Researcher: The target is an anti-sigma factor antagonist from Pseudonocardiaceae: MRPGRVGTRGGVKPVEVVWADGYTVHVAVAGELNLATGDVVLRKLSSLVDRGYVHLVIDASKVSFCDSSGLGALLRARARASAVAGDLTIRSASPQLRRVLEIAGIQKLLLS

The starting nanobody, numbered sequentially like the target, is: EVQLVESGGGLVQAGGSLRLSCVASGISLGNKIMAWYRQPPGNERDWVATIFEGEPFYADSVKGRFTVSRDNAKNTLYLQMNSLEPEDTATYYCWDLKHQIWGQGTLVTVSS

The two are predicted to dock like this:
């Protein structure tokens, strides 16, 4: 069958679950983090928290661009996890993301 | 066109309090990521506090003594500084992550 027409429209995924164990989920975030893609990332991370994954561990090594809207999406996701006694940490950050975190002064809050 | 103007600095004795203001024009502070930095005499700028959507983040050296807040109706970012110490002596700057602009700074001198 042509699984592809419906099943292939999500060929590039800015957020991908890599694995989960207990209350923790490891998620890869890639590409540009801006106003539009930030909303997508926030919704996906929020749904994981709603499903009981209160510890979000982010691999952002493939984030090629991040602006203040993109950073805002990560902070909102962290706030949702924190509301249920969880957290969000970034295990790996691209140079571009790391620079934005440092300029905002919050690298120690998010980077592991 | 876009400007950040800090005010409220001055000379204060150790143990005293000051409230700094940062008024924005040409932009809306809204829910944007805003920060306070300070530059002690002869040193580099140090991060003090960041605020996003009402959630504050603080450097360890100021936690419990400083409070960052925002009044969107007045388009103003505040830094309430209590229990001031001589080590808090610095020029204080507000900073807008999105537009990457600084204000002119306001000098705070804490005498022993």
């Amino acid at each position: 069958m042509r699984p592809g027409r419906v099943g292939t429209r999500g060929g590039v995924k800015p957020v991908e679950v890599v694995w989960a164990d207990g209350y923790t989920v490891h998620v890869a975030v890639a590409g540009e983090l801006n106003l539009a893609t930030g909303d997508v990332v926030l919704r996906k991370l929020s749904s994981l928290v709603d499903r009981g994954y209160v510890h979000l561990v982010i691999d952002a090594s493939k984030v090629s661009f991040c602006d203040s809207s993109g950073l805002g999406a990560l902070l909102r996701a962290r706030a949702r996890a924190s509301a249920v006694a969880g957290d969000l940490t970034i295990r790996s950050a691209s140079p571009q993301l790391r620079r934005v975190l440092e300029i905002a002064g919050i690298q120690k809050l998010l980077l592991s | 066109e876009v400007q950040l103007v800090e005010s409220g600095g001055g000379l204060v004795q150790a143990g005293g309090s000051l409230r700094l203001s940062c008024v924005a024009s040409g932009i809306s502070l809204g829910n944007k990521i805003m920060a306070w930095y300070r530059q002690p005499p002869g040193n580099e700028r140090d991060w003090v506090a960041t605020i996003f959507e009402g959630e504050p983040f603080y450097a360890d050296s100021v936690k419990g003594r400083f409070t960052v807040s925002r009044d969107n109706a007045k388009n103003t970012l505040y830094l309430q500084m209590n229990s001031l110490e001589p080590e808090d002596t610095a020029t204080y700057y507000c900073w807008d992550l999105k537009h990457q602009i600084w204000g002119q700074g306001t000098l705070v001198t804490v005498s022993s």

Where do they meet?

Modeller: On a mostly helical target surface, spanning Ser68 to Ala79 and Glu102 to Leu109, with hydrophobic side chains flanked by Arg76 and Arg78. All structures and binding effects here are computed, not measured.

Researcher: The first step is Ile33Phe, in the nanobody's CDR1. Ile33 rests against target Leu71.

Modeller: It is a poorer predicted binder, with no reliable pose. A rigid ring may be too bulky there.

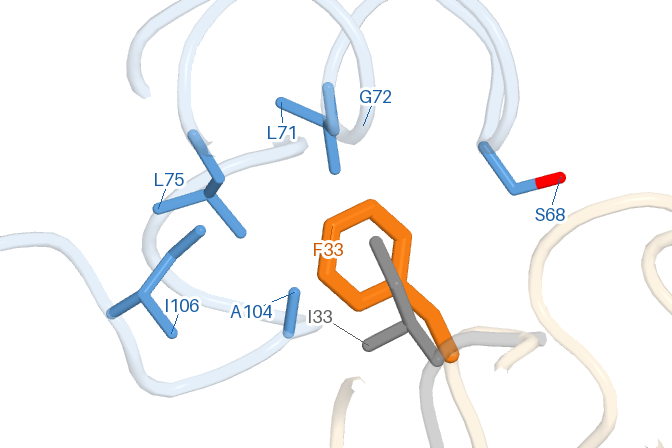
Ile33Phe near target Leu71, with the old side chain gray, the new one orange and target residues blue. Each close-up shows one of several predicted models, with close polar atoms joined by dashes; only those that persist from model to model count as bonds in the text.

Researcher: What about Phe52Pro/Phe57Tyr in CDR2? Phe52 lies on target Gly72, Leu75 and Arg76, and Phe57 on Ile106 and Leu109.

Modeller: Predicted affinity falls, and the pose is uncertain. Either removing one ring or adding a hydroxyl to the other could disturb hydrophobic packing.

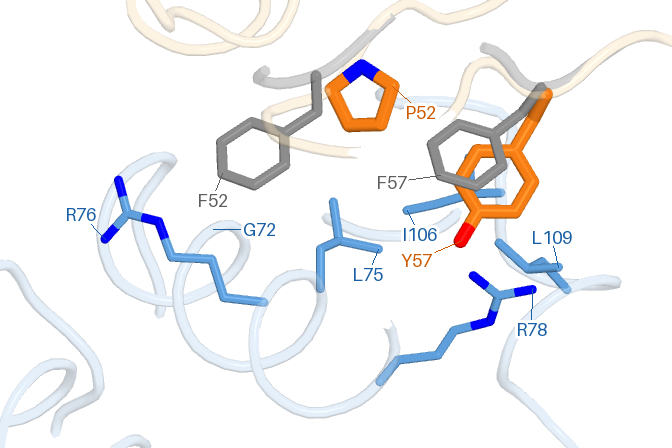
Phe52Pro/Phe57Tyr overlaid on the earlier pose, near target Leu75, Arg76 and Ile106.

Researcher: Thr50Ser/Glu55Gln? Thr50 hydrogen-bonds to the target's Ala104 backbone and touches Ile106, while Glu55 forms a salt bridge with Arg78.

Modeller: The pair is predicted to bind worse, without a dependable pose. It removes a methyl group and a charge together, so neither can be singled out.

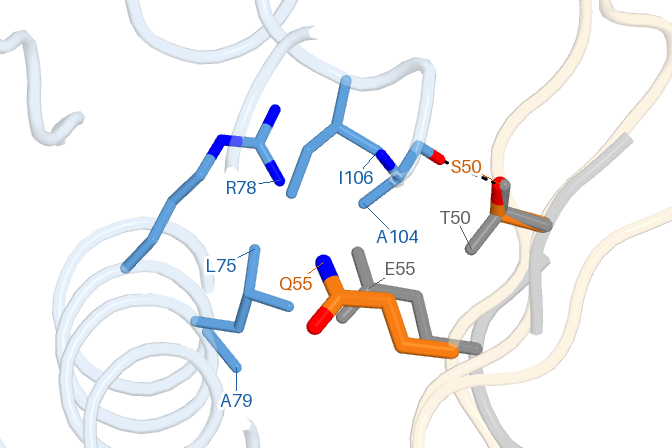
Thr50Ser/Glu55Gln near target Arg78, Ala104 and Ile106.

Researcher: And Phe57Lys, replacing the ring against target Ile106 and Leu109?

Modeller: Predicted affinity drops, and no clear pose emerges. A charged amine probably suits that greasy patch poorly.

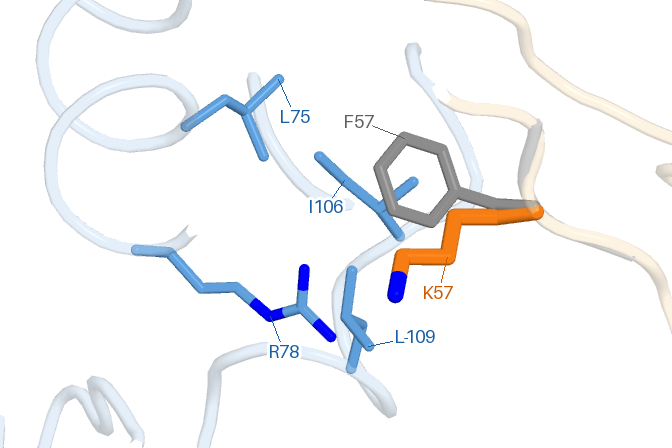
Phe57Lys overlaid on the earlier pose, near target Ile106 and Leu109.

Researcher: In CDR3, Lys98 only grazes target Ser68. What does Lys98His do?

Modeller: It gives a better predicted binder and becomes the working design. His98 hydrogen-bonds to Ser68, perhaps because its shorter, stiffer side chain holds a polar group in place.

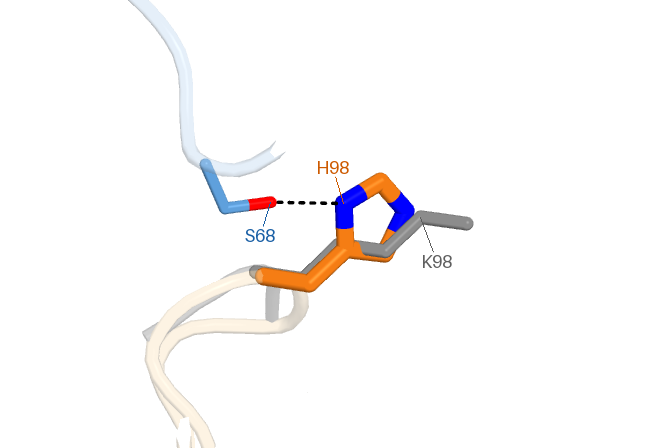
Lys98His beside target Ser68.

Researcher: Next is Ile33Met/Glu55Met. Ile33 now touches target Ser68 and Leu71, and Glu55 still pairs with Arg78.

Modeller: Predicted affinity rises, so both swaps join the working design. Met33 keeps the Leu71 contact, Met55 trades the salt bridge for packing on Leu75, and nanobody Leu97 gains contact with target Ala104. Flexible hydrophobic chains may fit this surface well, though the credit cannot be divided.

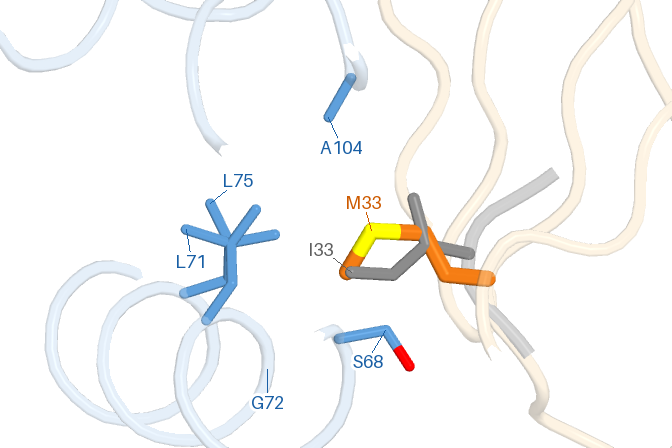
Ile33Met near target Ser68 and Leu71.

Researcher: Leu29Ile, at a CDR1 position with no lasting target contact?

Modeller: Predicted binding is essentially unchanged. Ile29 makes no steady contact either, and Leu29 stays.

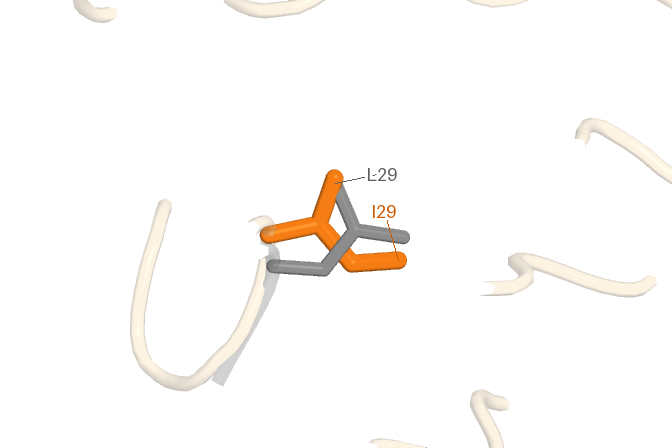
Leu29Ile, with no target residue close enough to draw.

Researcher: Phe57Pro/Leu97Tyr? Phe57 now covers target Leu75, Ile106 and Leu109, and Leu97 in CDR3 meets Ala104.

Modeller: This is a far poorer predicted binder, with no trustworthy pose. Proline could strip packing and strain the backbone, while tyrosine could crowd its neighbours.

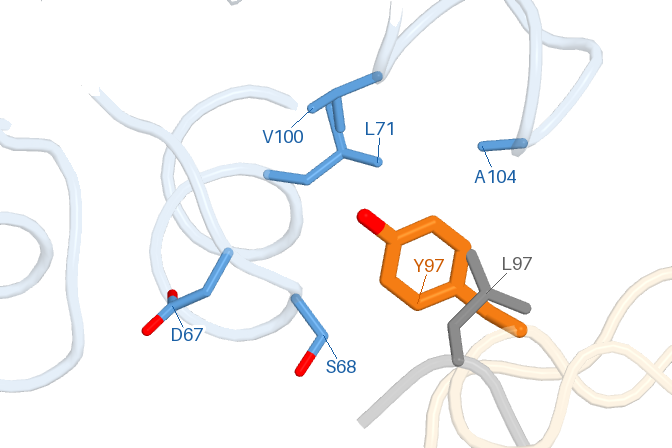
Leu97Tyr near target Ser68, Leu71 and Ala104.

Researcher: Gly54 in CDR2 has no steady contact with the target. How does Gly54Asp fare?

Modeller: Predicted affinity stays about level. Asp54 finds no regular partner despite the site's arginines, and it is not kept.

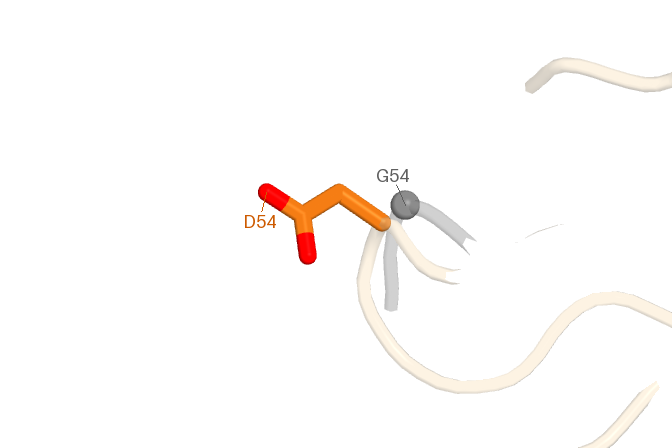
Gly54Asp, with no target residue within drawing range.

Researcher: Asn31Tyr/Thr50Asp? Asn31 in CDR1 lacks a stable contact, while Thr50 bonds to the target's Ala104 backbone.

Modeller: It is predicted to bind much worse, and its placement is unclear. Aspartate may be a poor partner for a backbone carbonyl, but Tyr31 could also contribute.

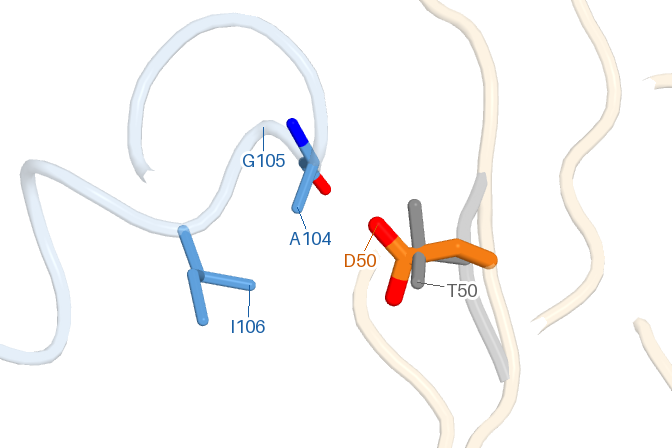
Thr50Asp overlaid on the earlier pose, near target Ala104, Gly105 and Ile106.

Researcher: What about Leu97Gln, changing the side chain against target Ala104?

Modeller: Predicted affinity falls sharply, leaving no credible pose. Glutamine is similar in size but polar, which suggests that this spot needs a hydrophobic group.

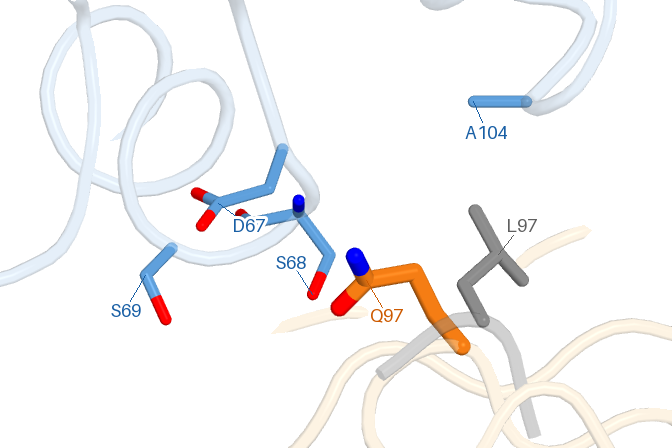
Leu97Gln overlaid on the earlier pose, near target Ser68 and Ala104.

Researcher: His98Lys restores the original residue where histidine bonds to target Ser68. What follows?

Modeller: The reversal is a poorer predicted binder. Lysine again only brushes Ser68, supporting the idea that the hydrogen bond helps.

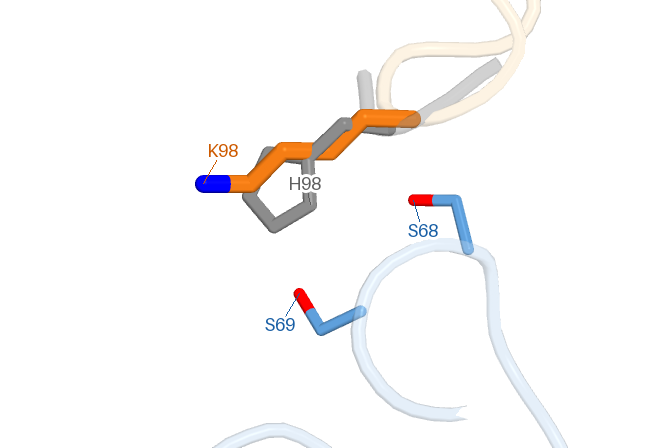
His98Lys near target Ser68 and Ser69.

Researcher: And Leu97Tyr alone, at the contact with target Ala104?

Modeller: It is predicted to bind far worse, with no settled pose, so this swap is harmful even without Pro57. Together with glutamine, it suggests a preference for a compact, nonpolar side chain.

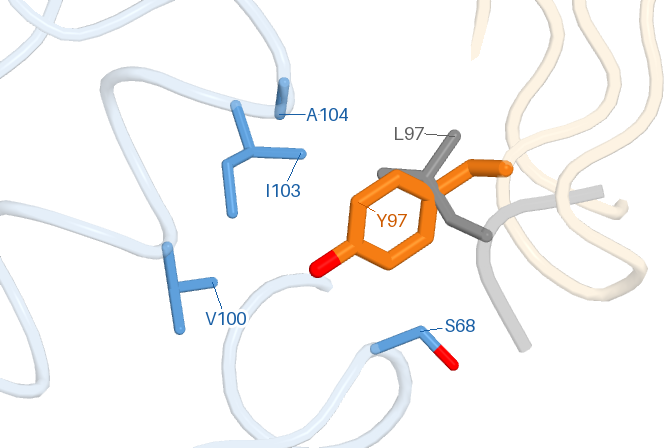
Leu97Tyr near target Ile103 and Ala104.

Researcher: Glu53Arg/Met55Tyr in CDR2? Glu53 packs against target Arg76 and forms a salt bridge with it, while Met55 touches Leu75.

Modeller: Predicted affinity drops steeply, and the pose is unresolved. Arg53 would face another positive charge, a plausible cause, though the bulkier Tyr55 may matter too.

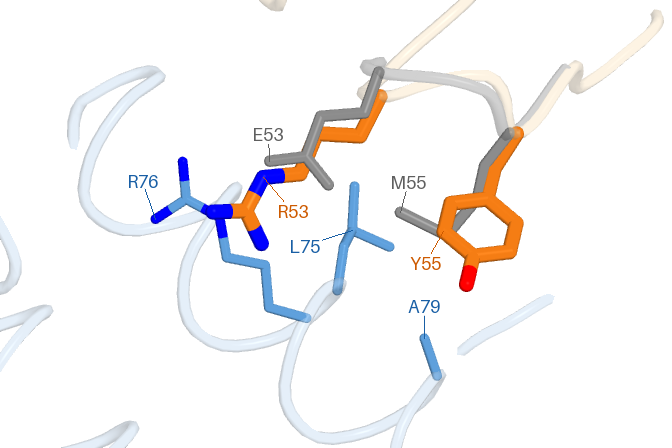
Glu53Arg/Met55Tyr overlaid on the earlier pose, near target Leu75 and Arg76.

Researcher: His98Leu, again at the hydrogen bond to target Ser68?

Modeller: That makes a much poorer predicted binder. Leu98 holds no steady contact, although nanobody Trp47 gains one with target Ile106. Leucine's side chain cannot hydrogen-bond, which probably accounts for part of the loss.

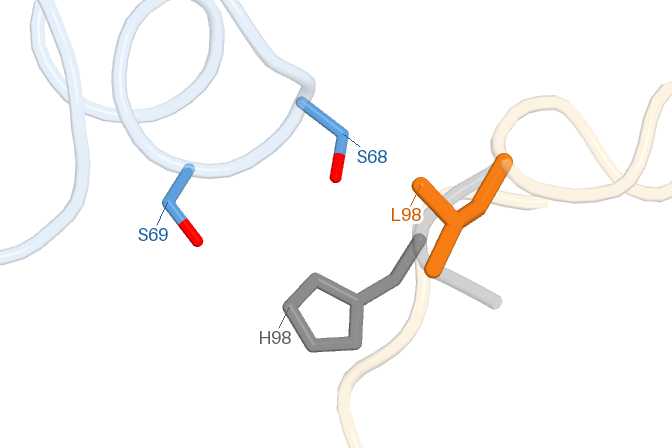
His98Leu near target Ser68 and Ser69.

Researcher: Asn31Asp/Phe57Leu? Asn31 has no regular partner, and Phe57 spans target Leu75, Ile106 and Leu109.

Modeller: The pair is predicted to bind much worse and cannot be placed reliably. Leucine may cover the patch less fully than a ring, but the new charge at 31 clouds that reading.

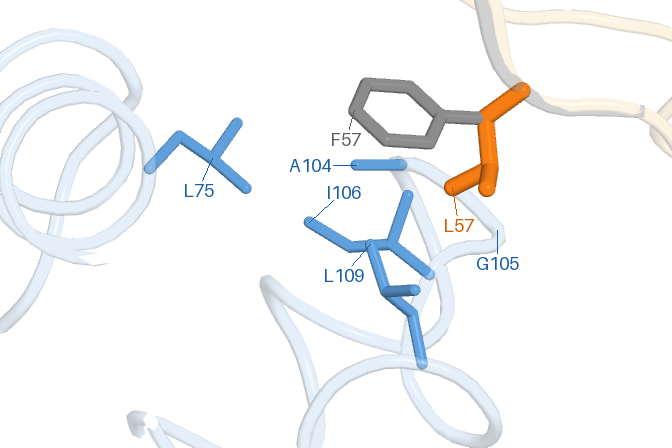
Phe57Leu overlaid on the earlier pose, near target Leu75, Ile106 and Leu109.

Researcher: Phe52Met, where the ring lies over target Gly72, Leu75 and Arg76?

Modeller: Predicted affinity falls a long way, with no firm pose. Glycine leaves a flat space on the helix, which a ring probably fills better than a flexible chain.

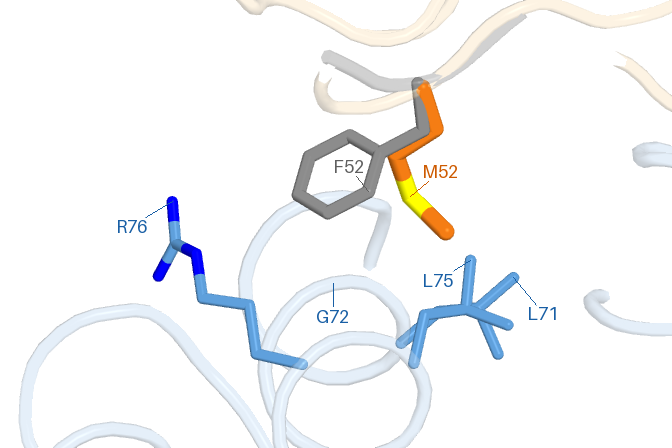
Phe52Met overlaid on the earlier pose, near target Gly72, Leu75 and Arg76.

Researcher: Then Phe52Trp, against those same three target residues?

Modeller: It too is a far poorer predicted binder with an uncertain pose. Being aromatic is evidently not enough, and the space may suit phenylalanine's size and shape specifically.

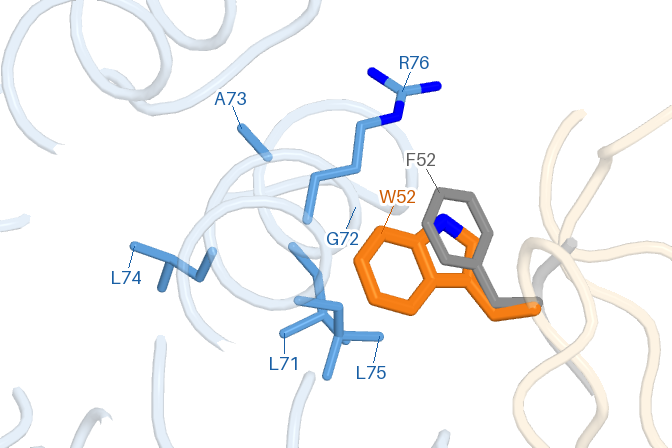
Phe52Trp overlaid on the earlier pose, near target Gly72, Leu75 and Arg76.

Researcher: Lys32His, in CDR1? Lys32 makes no sustained contact with the target.

Modeller: Predicted affinity rises greatly, and this becomes the working design. His32 has no steady contact either, so the contacts do not explain the gain.

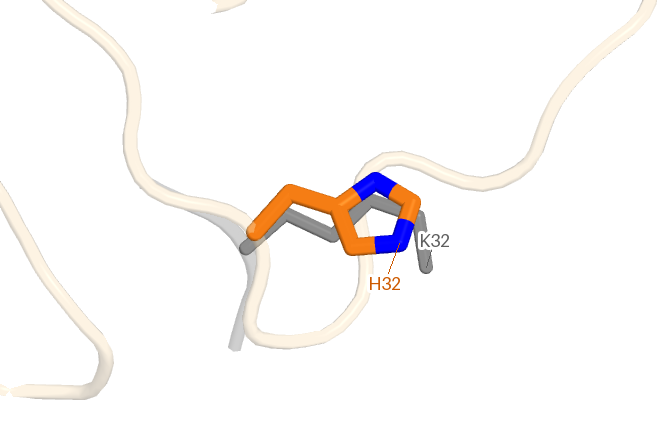
Lys32His, with no target residue near enough to show.

Researcher: Which design comes out best overall?

Modeller: The one carrying Lys32His/Ile33Met/Glu55Met/Lys98His, a far better predicted binder than the start, with a confidently modelled interface. Its sequence is: EVQLVESGGGLVQAGGSLRLSCVASGISLGNHMMAWYRQPPGNERDWVATIFEGMPFYADSVKGRFTVSRDNAKNTLYLQMNSLEPEDTATYYCWDLHHQIWGQGTLVTVSS

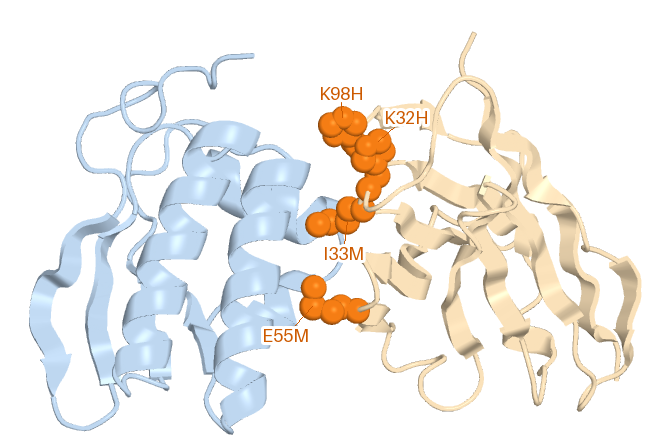
The final complex, with the target pale blue, the nanobody pale orange and the changed side chains as orange spheres.

Researcher: So what does this target want from a binder?

Modeller: The predictions favor closely fitted hydrophobic side chains: Phe52 over target Gly72 and Leu75, Phe57 across Leu75, Ile106 and Leu109, and Leu97 against Ile103 and Ala104. Met33 on Leu71 and Met55 on Leu75 are favored as a pair.

Around these, nanobody Glu53 pairs with target Arg76, while Tyr37, Trp47 and Thr50 hydrogen-bond to the target backbone at Ile103 and Ala104. Trp95 also packs on Ile103. Tyr37, Trp47 and Trp95 are never swapped, so their importance rests on contacts alone. Histidine is favored at 98, although its Ser68 bond is not among the final model's contacts, and at 32, for reasons that remain unclear.

The predictions argue against phenylalanine at 33, methionine or tryptophan at 52, lysine at 57, glutamine or tyrosine at 97, and leucine or lysine at 98. Less certainly, since they appear only in paired swaps, they also discourage aspartate at 50 and arginine at 53, opposite the target's Arg76.